# Reading a minibinder's interface with a Chlamydiia host attachment protein

The target, a host attachment protein from a Chlamydiia bacterium, possibly a single domain: MTKIWVLIADSSHAEIVEVEGMGKTIHILKHFEHKKSRAKNLHLEADRPGHTNDPVGGQRHAMEPKSHPHDHERQLFATQLIEALDKAHQDKRFEQFAIIAPPTFLGDLNHSMPKQLKSALLREINHDIITIPDQKKRHDLMCKYLDLWNH

The starting binder, a helical miniprotein of 73 residues: GPKVELTPEELRLFRAYARLFIAYKKGEEEKQNAFLDFLDTPEGDAANEVYGYLYNYYPEQHKELYEQVKAEQ

The site brings together the target's N-terminal residues, a loop carrying G21 and M22, nearby K24, E95, Q96, L122 and R123, and the C-terminal stretch around W149. The binder's first and second helices face that stretch, while its third runs past M22 toward the target's N-terminus.

All structures and binding effects here are computed estimates, untested by experiment. Each variant is built on the running best, initially the starting binder, and compared with it.

## 1. Variant L36F

Problem: Can I order L36F without worrying about losing binding?

Solution: No, predicted binding drops sharply. The binder's L36, in helix 2, packs against the target's W149, and with phenylalanine the model finds no reliable placement. The rigid ring may be too bulky beside the tryptophan.

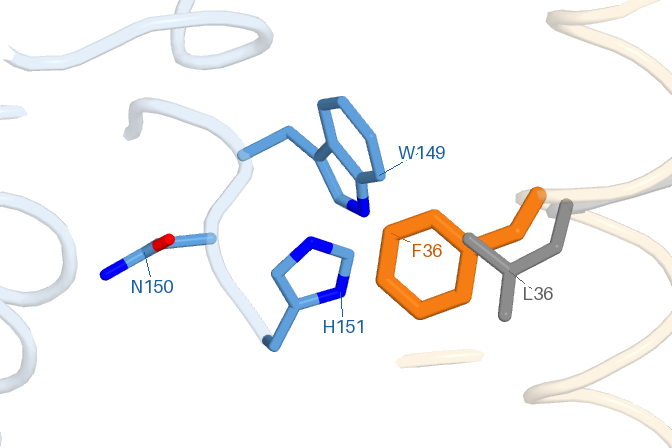
L36F near target W149, N150 and H151, with the old side chain gray, the new one orange and target residues blue. Only one of the repeated predictions is pictured each time, with dashes for its possible hydrogen bonds; the discussion ignores those that don't recur across predictions.

## 2. Variant Y55S, N56H

Problem: With Y55S and N56H, would the complex be more or less stable?

Solution: Much less stable, the model predicts, and its geometry becomes uncertain. In helix 3, Y55 lies against target M22, L122, R123 and L148 and hydrogen-bonds to the L146 backbone. N56 touches target T2 and Q96 and bonds to the K3 backbone. Serine probably cannot fill the tyrosine's space, but either substitution could be responsible.

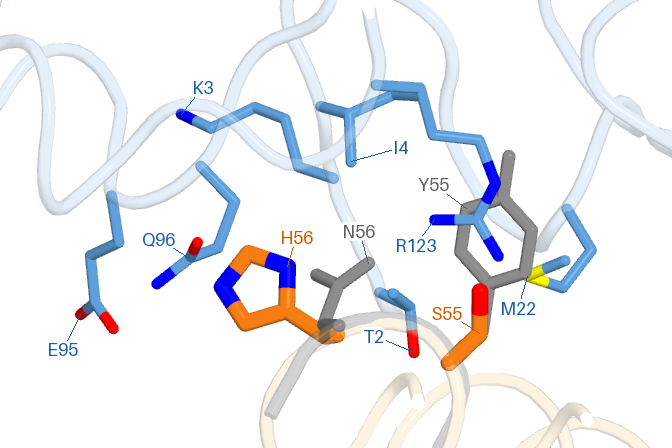
Y55S and N56H near target K3, M22, Q96 and R123.

## 3. Variant Y24N

Problem: Does Y24N damage binding to the target?

Solution: It does; predicted binding suffers badly. The binder's Y24, in helix 1, rests on target W149 and hydrogen-bonds to the N150 backbone. The variant has no dependable docking arrangement. Asparagine's polar amide and weak preference for helices may suit this spot poorly.

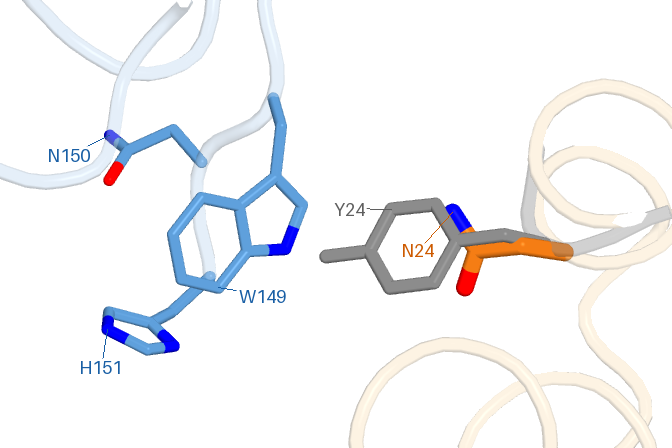
Y24N near target W149, N150 and H151.

## 4. Variant L36N

Problem: How does binding shift, if at all, with L36N?

Solution: It shifts upward in the prediction. Leucine's nonpolar contact with target W149 gives way to a hydrogen bond from N36, although the binder's N56 loses touch with target T2. Tryptophan offers polar groups as well as a greasy face, and a compact amide seems to use them well. L36N joins the running best.

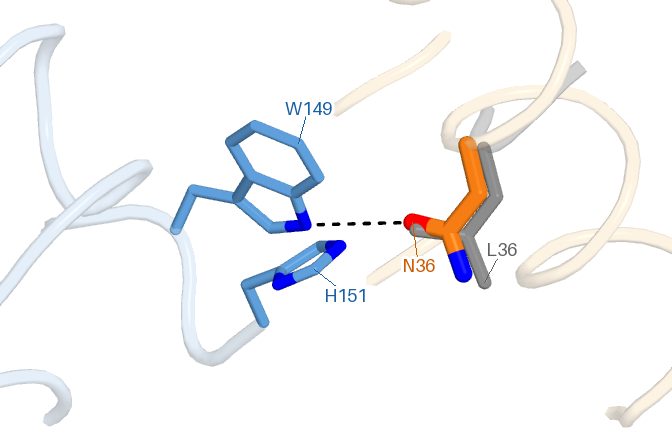
L36N beside target W149 and H151.

## 5. Variant Y17H, E49Y

Problem: Do Y17H and E49Y give the target a stronger partner than the running best?

Solution: No, a far weaker one is predicted, with no convincing bound position. Y17 in helix 1 only grazes target M22 and W149, and E49 in helix 3 only grazes target M1 and T2. Such light contacts do not explain the loss.

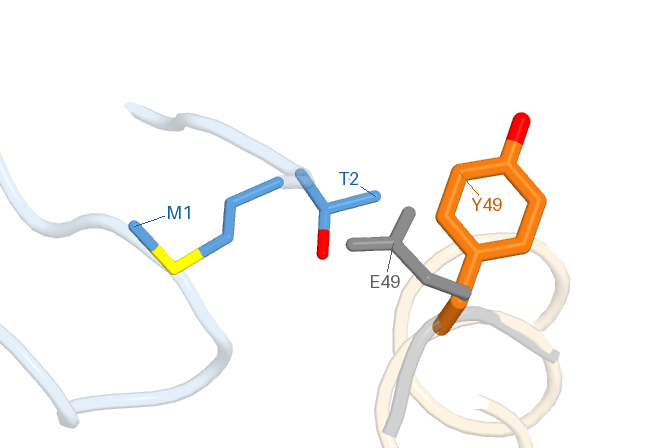
E49Y near target M1 and T2.

## 6. Variant N56Y

Problem: Can I order N56Y and expect to keep binding?

Solution: No, modeled binding falls steeply. Tyrosine spreads over target T2, I4, M22 and L122, and its backbone bonds to target Q96, but asparagine's hydrogen bond to the target's K3 backbone disappears. The added packing apparently cannot replace a well-placed amide at the edge of a strand.

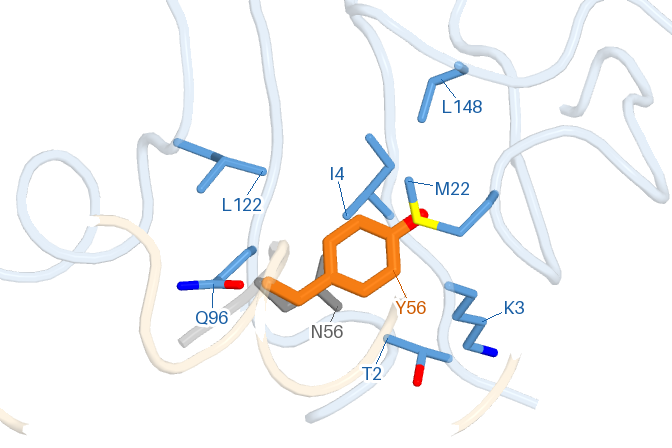
N56Y among target T2, K3, I4, M22, Q96 and L122.

## 7. Variant Y24L, Y55Q

Problem: If Y24L and Y55Q went in, would the complex gain or lose stability?

Solution: It is predicted to lose a great deal, and no trustworthy pose emerges. The binder gives up both the ring against target W149 and the ring between target M22 and L148. Flexible glutamine is probably a poor substitute for Y55, though the effects cannot be separated.

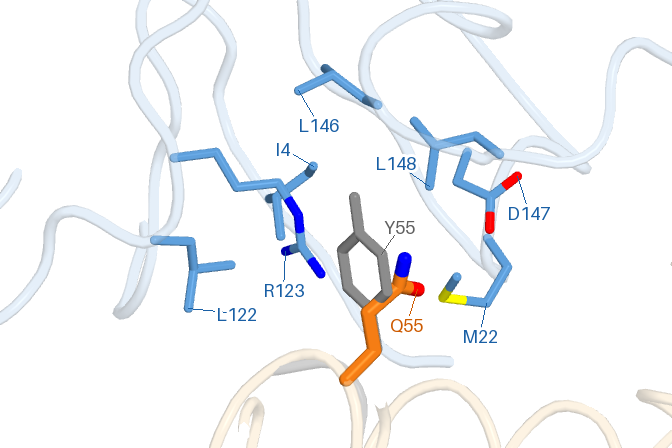
Y55Q near target M22, L122, R123, L146 and L148.

## 8. Variant G52N

Problem: Does G52N harm binding?

Solution: It does, severely, according to the model, which cannot settle on a placement. G52 in helix 3 just brushes target T2 and M22. Glycine lets a helix approach closely, so asparagine may simply have no room.

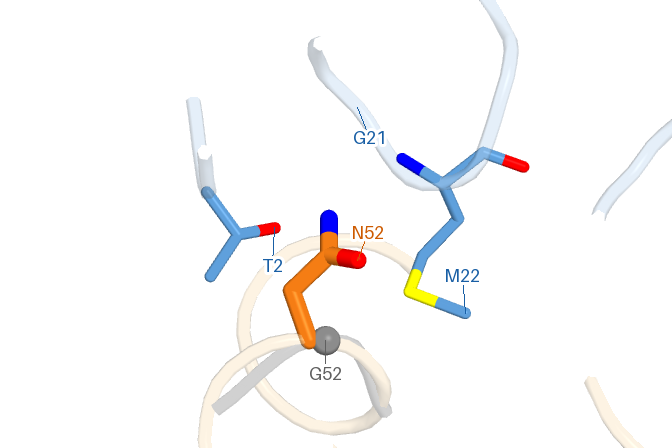
G52N near target T2, G21 and M22.

## 9. Variant L39Y

Problem: Which way, if any, does binding move with L39Y?

Solution: Far downward, by the prediction. L39 in helix 2 packs on target W149. Tyrosine keeps that contact, reaches target K24 and bonds to the target's G21 backbone. The binder's Y24 gains a hydrogen bond to W149, but N36 loses its own. The larger ring may disturb a better arrangement around the tryptophan.

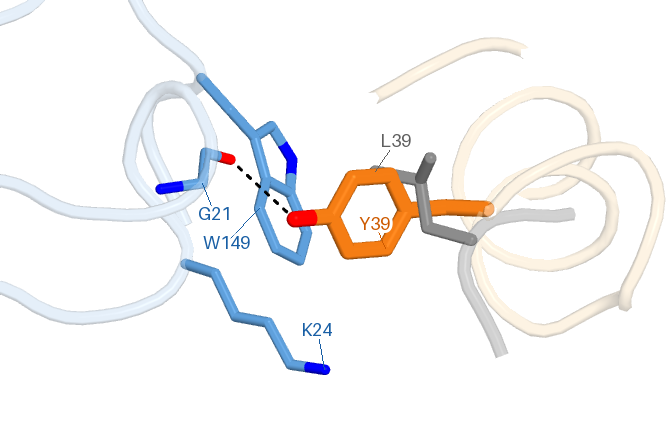
L39Y beside target G21, K24 and W149.

## 10. Variant Y53L, N56M

Problem: Do Y53L and N56M make a stronger partner for the target?

Solution: No, a weaker one is expected. In helix 3, L53 settles against target T2, which tyrosine hardly reached, and M56 contacts target T2, K3, I4 and Q96. Methionine's side chain cannot supply the hydrogen bond to the K3 backbone. That loss is a plausible cause, although Y53L may contribute.

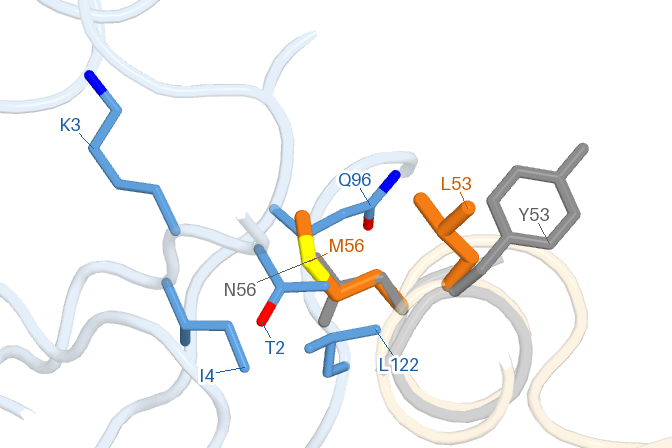
Y53L and N56M near target T2, K3, I4 and Q96.

## 11. Variant Y24A, Y51F

Problem: Can I order Y24A with Y51F without risking binding?

Solution: Yes, binding is predicted to improve. A24 still touches target W149, though the bond to the target's N150 backbone is gone, and F51 in helix 3 keeps tyrosine's contact with target M22. Elsewhere in the binder, Q32 now meets W149, L39 moves from W149 to target H151, and N48 gains contact with M22.

Small, helix-friendly alanine may let the target's tail settle differently, while phenylalanine suits a nonpolar methionine. Neither substitution can be credited alone, and both enter the running best.

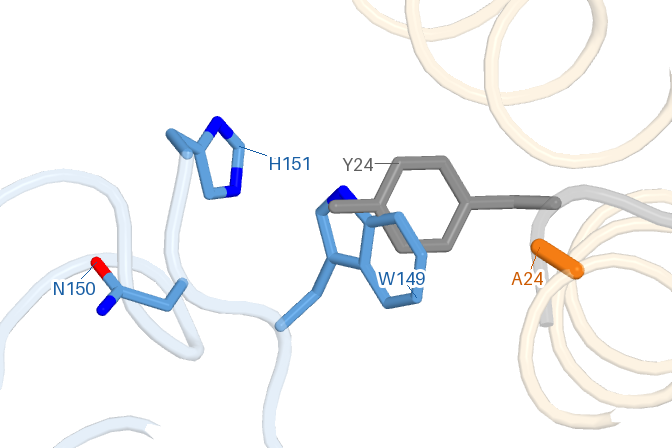
Y24A beside target W149, N150 and H151.

## 12. Variant Y55P, Y57R

Problem: Would Y55P and Y57R leave the complex more or less stable?

Solution: Far less stable in the prediction, with no credible docking. Proline removes Y55's broad contact, which now includes packing on target L146, and probably distorts helix 3. Arginine replaces Y57, which bonds to target E95 and leans on Q96. Its charge could suit a glutamate, but this pair cannot reveal whether it does.

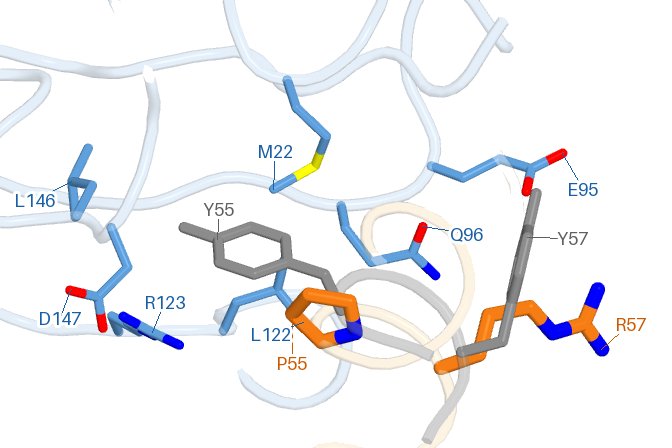
Y55P and Y57R near target M22, E95, Q96, R123 and L146.

## 13. Variant N56Y

Problem: On the updated running best, does N56Y damage binding?

Solution: It does; predicted binding declines, though less steeply than in variant 6. Y56 packs on target T2, K3 and I4 and bonds through its backbone to target Q96. The hydrogen bond to the K3 backbone vanishes again, and the binder's Y55 stops packing on target L146. The repeat suggests that asparagine's fit matters more than extra surface.

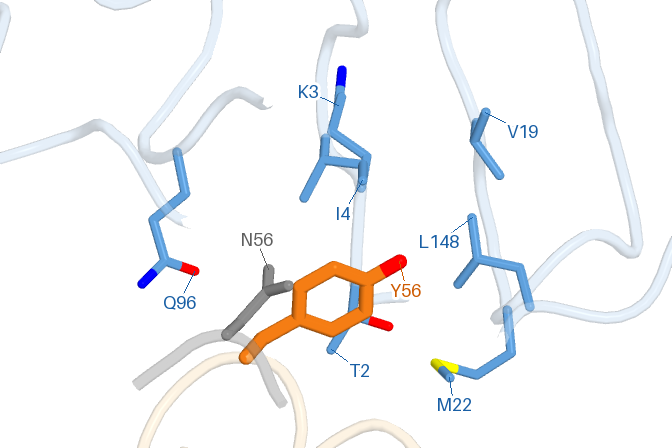
N56Y among target T2, K3, I4 and Q96.

## 14. Variant Y57F

Problem: How does binding respond to Y57F?

Solution: The computed shift is sharply downward. Without the hydroxyl, the ring merely touches target E95, losing the hydrogen bond and the Q96 contact. The binder's N48 and N56 also stop packing on target M22 and T2, respectively. The acidic E95 seems to need a hydrogen-bond donor.

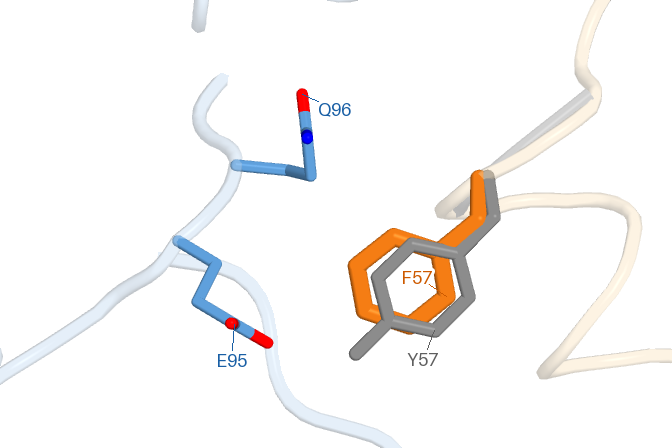
Y57F beside target E95 and Q96.

## 15. Variant A46E, V50I

Problem: Do A46E and V50I give the target a stronger partner?

Solution: No, the model predicts a much weaker one. Neither helix 3 position holds a steady target contact before or after. Yet the binder's N48, Y55 and N56 lose their packing on target M22, L146 and T2, respectively. The effect looks indirect, perhaps a shift of the helix.

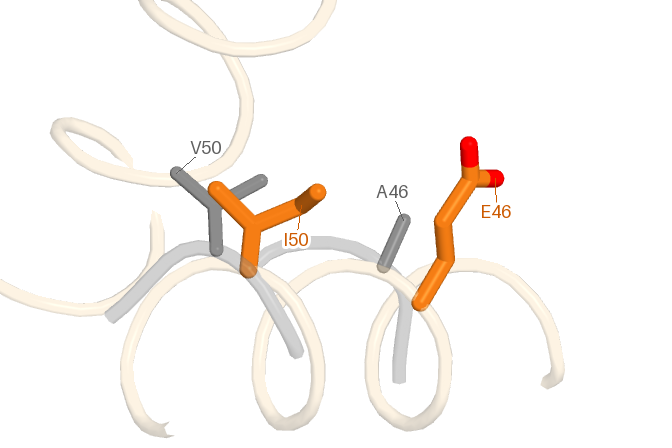
A46E and V50I, with no target residue close enough to draw.

## 16. Variant Y17F, E49L

Problem: Is Y17F with E49L safe to order, as far as binding goes?

Solution: No, predicted binding drops heavily and the pose becomes unreliable. The binder's Y17 scarcely reaches target M22, and its E49 scarcely reaches target M1. Both substitutions remove polar groups, but as in variant 5, the contacts leave the result unexplained.

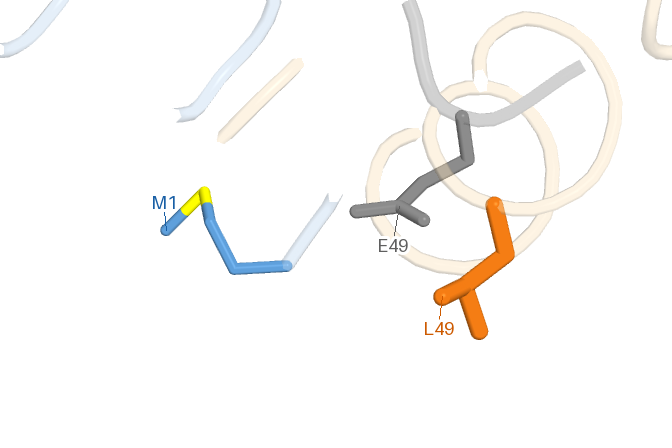
E49L near target M1.

## 17. Variant N48R, Y66R

Problem: What would N48R and Y66R do to the stability of the complex?

Solution: They are predicted to lower it greatly, leaving no well-defined arrangement. N48 in helix 3 bonds to the target's G21 backbone and touches M22, while Y66 in helix 4 only skims target D147. Arginine may be too long for the G21 contact, or be repelled by target K24, but Y66R could share the blame.

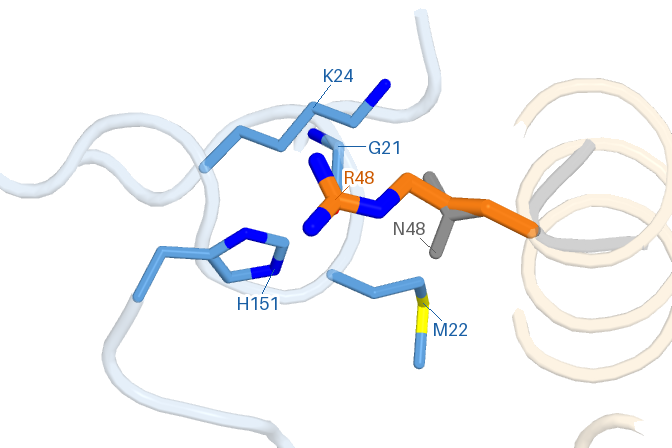
N48R near target G21, M22, K24 and H151.

## 18. Variant F35Y

Problem: Does F35Y impair binding?

Solution: It does; modeled binding suffers greatly. The ring in helix 2 still packs on target W149, and the binder's K25 now does too. However, N36 loses its hydrogen bond to W149, and N48 and Y55 lose packing on target M22 and L146, respectively. Making room for the hydroxyl may unsettle the wider interface.

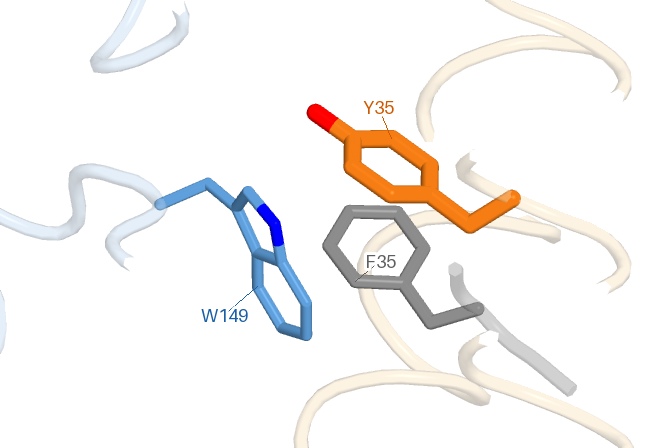
F35Y beside target W149.

## 19. Variant Y55N

Problem: Does binding shift with Y55N, and in which direction?

Solution: It shifts far downward in the model, which finds no secure placement. Asparagine is probably too short to span target M22, L122, R123 and L148 while bonding to the L146 backbone. This lone substitution supports what the earlier pairs suggested: the binder leans heavily on Y55.

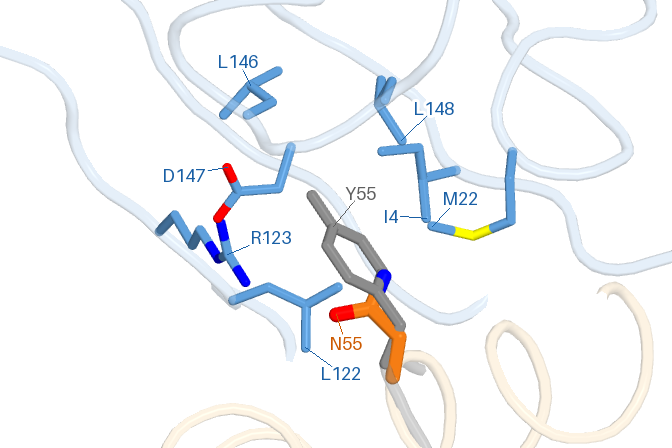
Y55N near target M22, L122, R123, L146 and L148.

## What this target wants from a binder

The overall best is variant 11, carrying Y24A, L36N and Y51F. Its interface is modeled with confidence, and it is predicted to bind far better than the starting design.

Its sequence: GPKVELTPEELRLFRAYARLFIAAKKGEEEKQNAFNDFLDTPEGDAANEVFGYLYNYYPEQHKELYEQVKAEQ

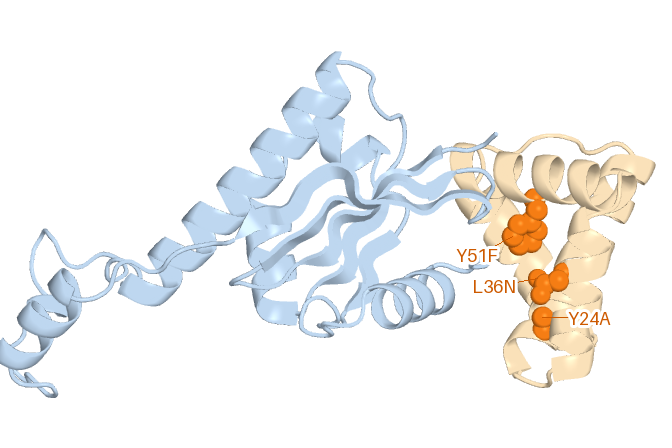
The final complex, with the target pale blue, the binder pale orange and side chains that differ from the start as orange spheres.

Around target W149, the predictions favor phenylalanine at binder position 35 and a compact hydrogen-bonding amide at 36, with leucine at 39 beside target H151. Alanine at 24 is favored together with phenylalanine at 51, which rests on target M22. The binder's F21 and Q32 also pack on W149, and its K25 and D45 form salt bridges with target D147 and K24, respectively, though none of these positions was varied.

Along helix 3, the predictions favor Y55 for broad packing and its bond to the target's L146 backbone, N56 for the K3 backbone, Y57 as a donor to E95, and glycine at 52. N48 holds the target's G21 backbone, but was changed only in a pair.

They disfavor added bulk at binder positions 35, 36, 39 and 52, asparagine at 24, a shorter side chain at 55, and trading the hydrogen bonds at 56 or 57 for nonpolar contact. Even positions with little or no target contact deserve care, and a variant that touches more of the target can still be predicted to bind less well.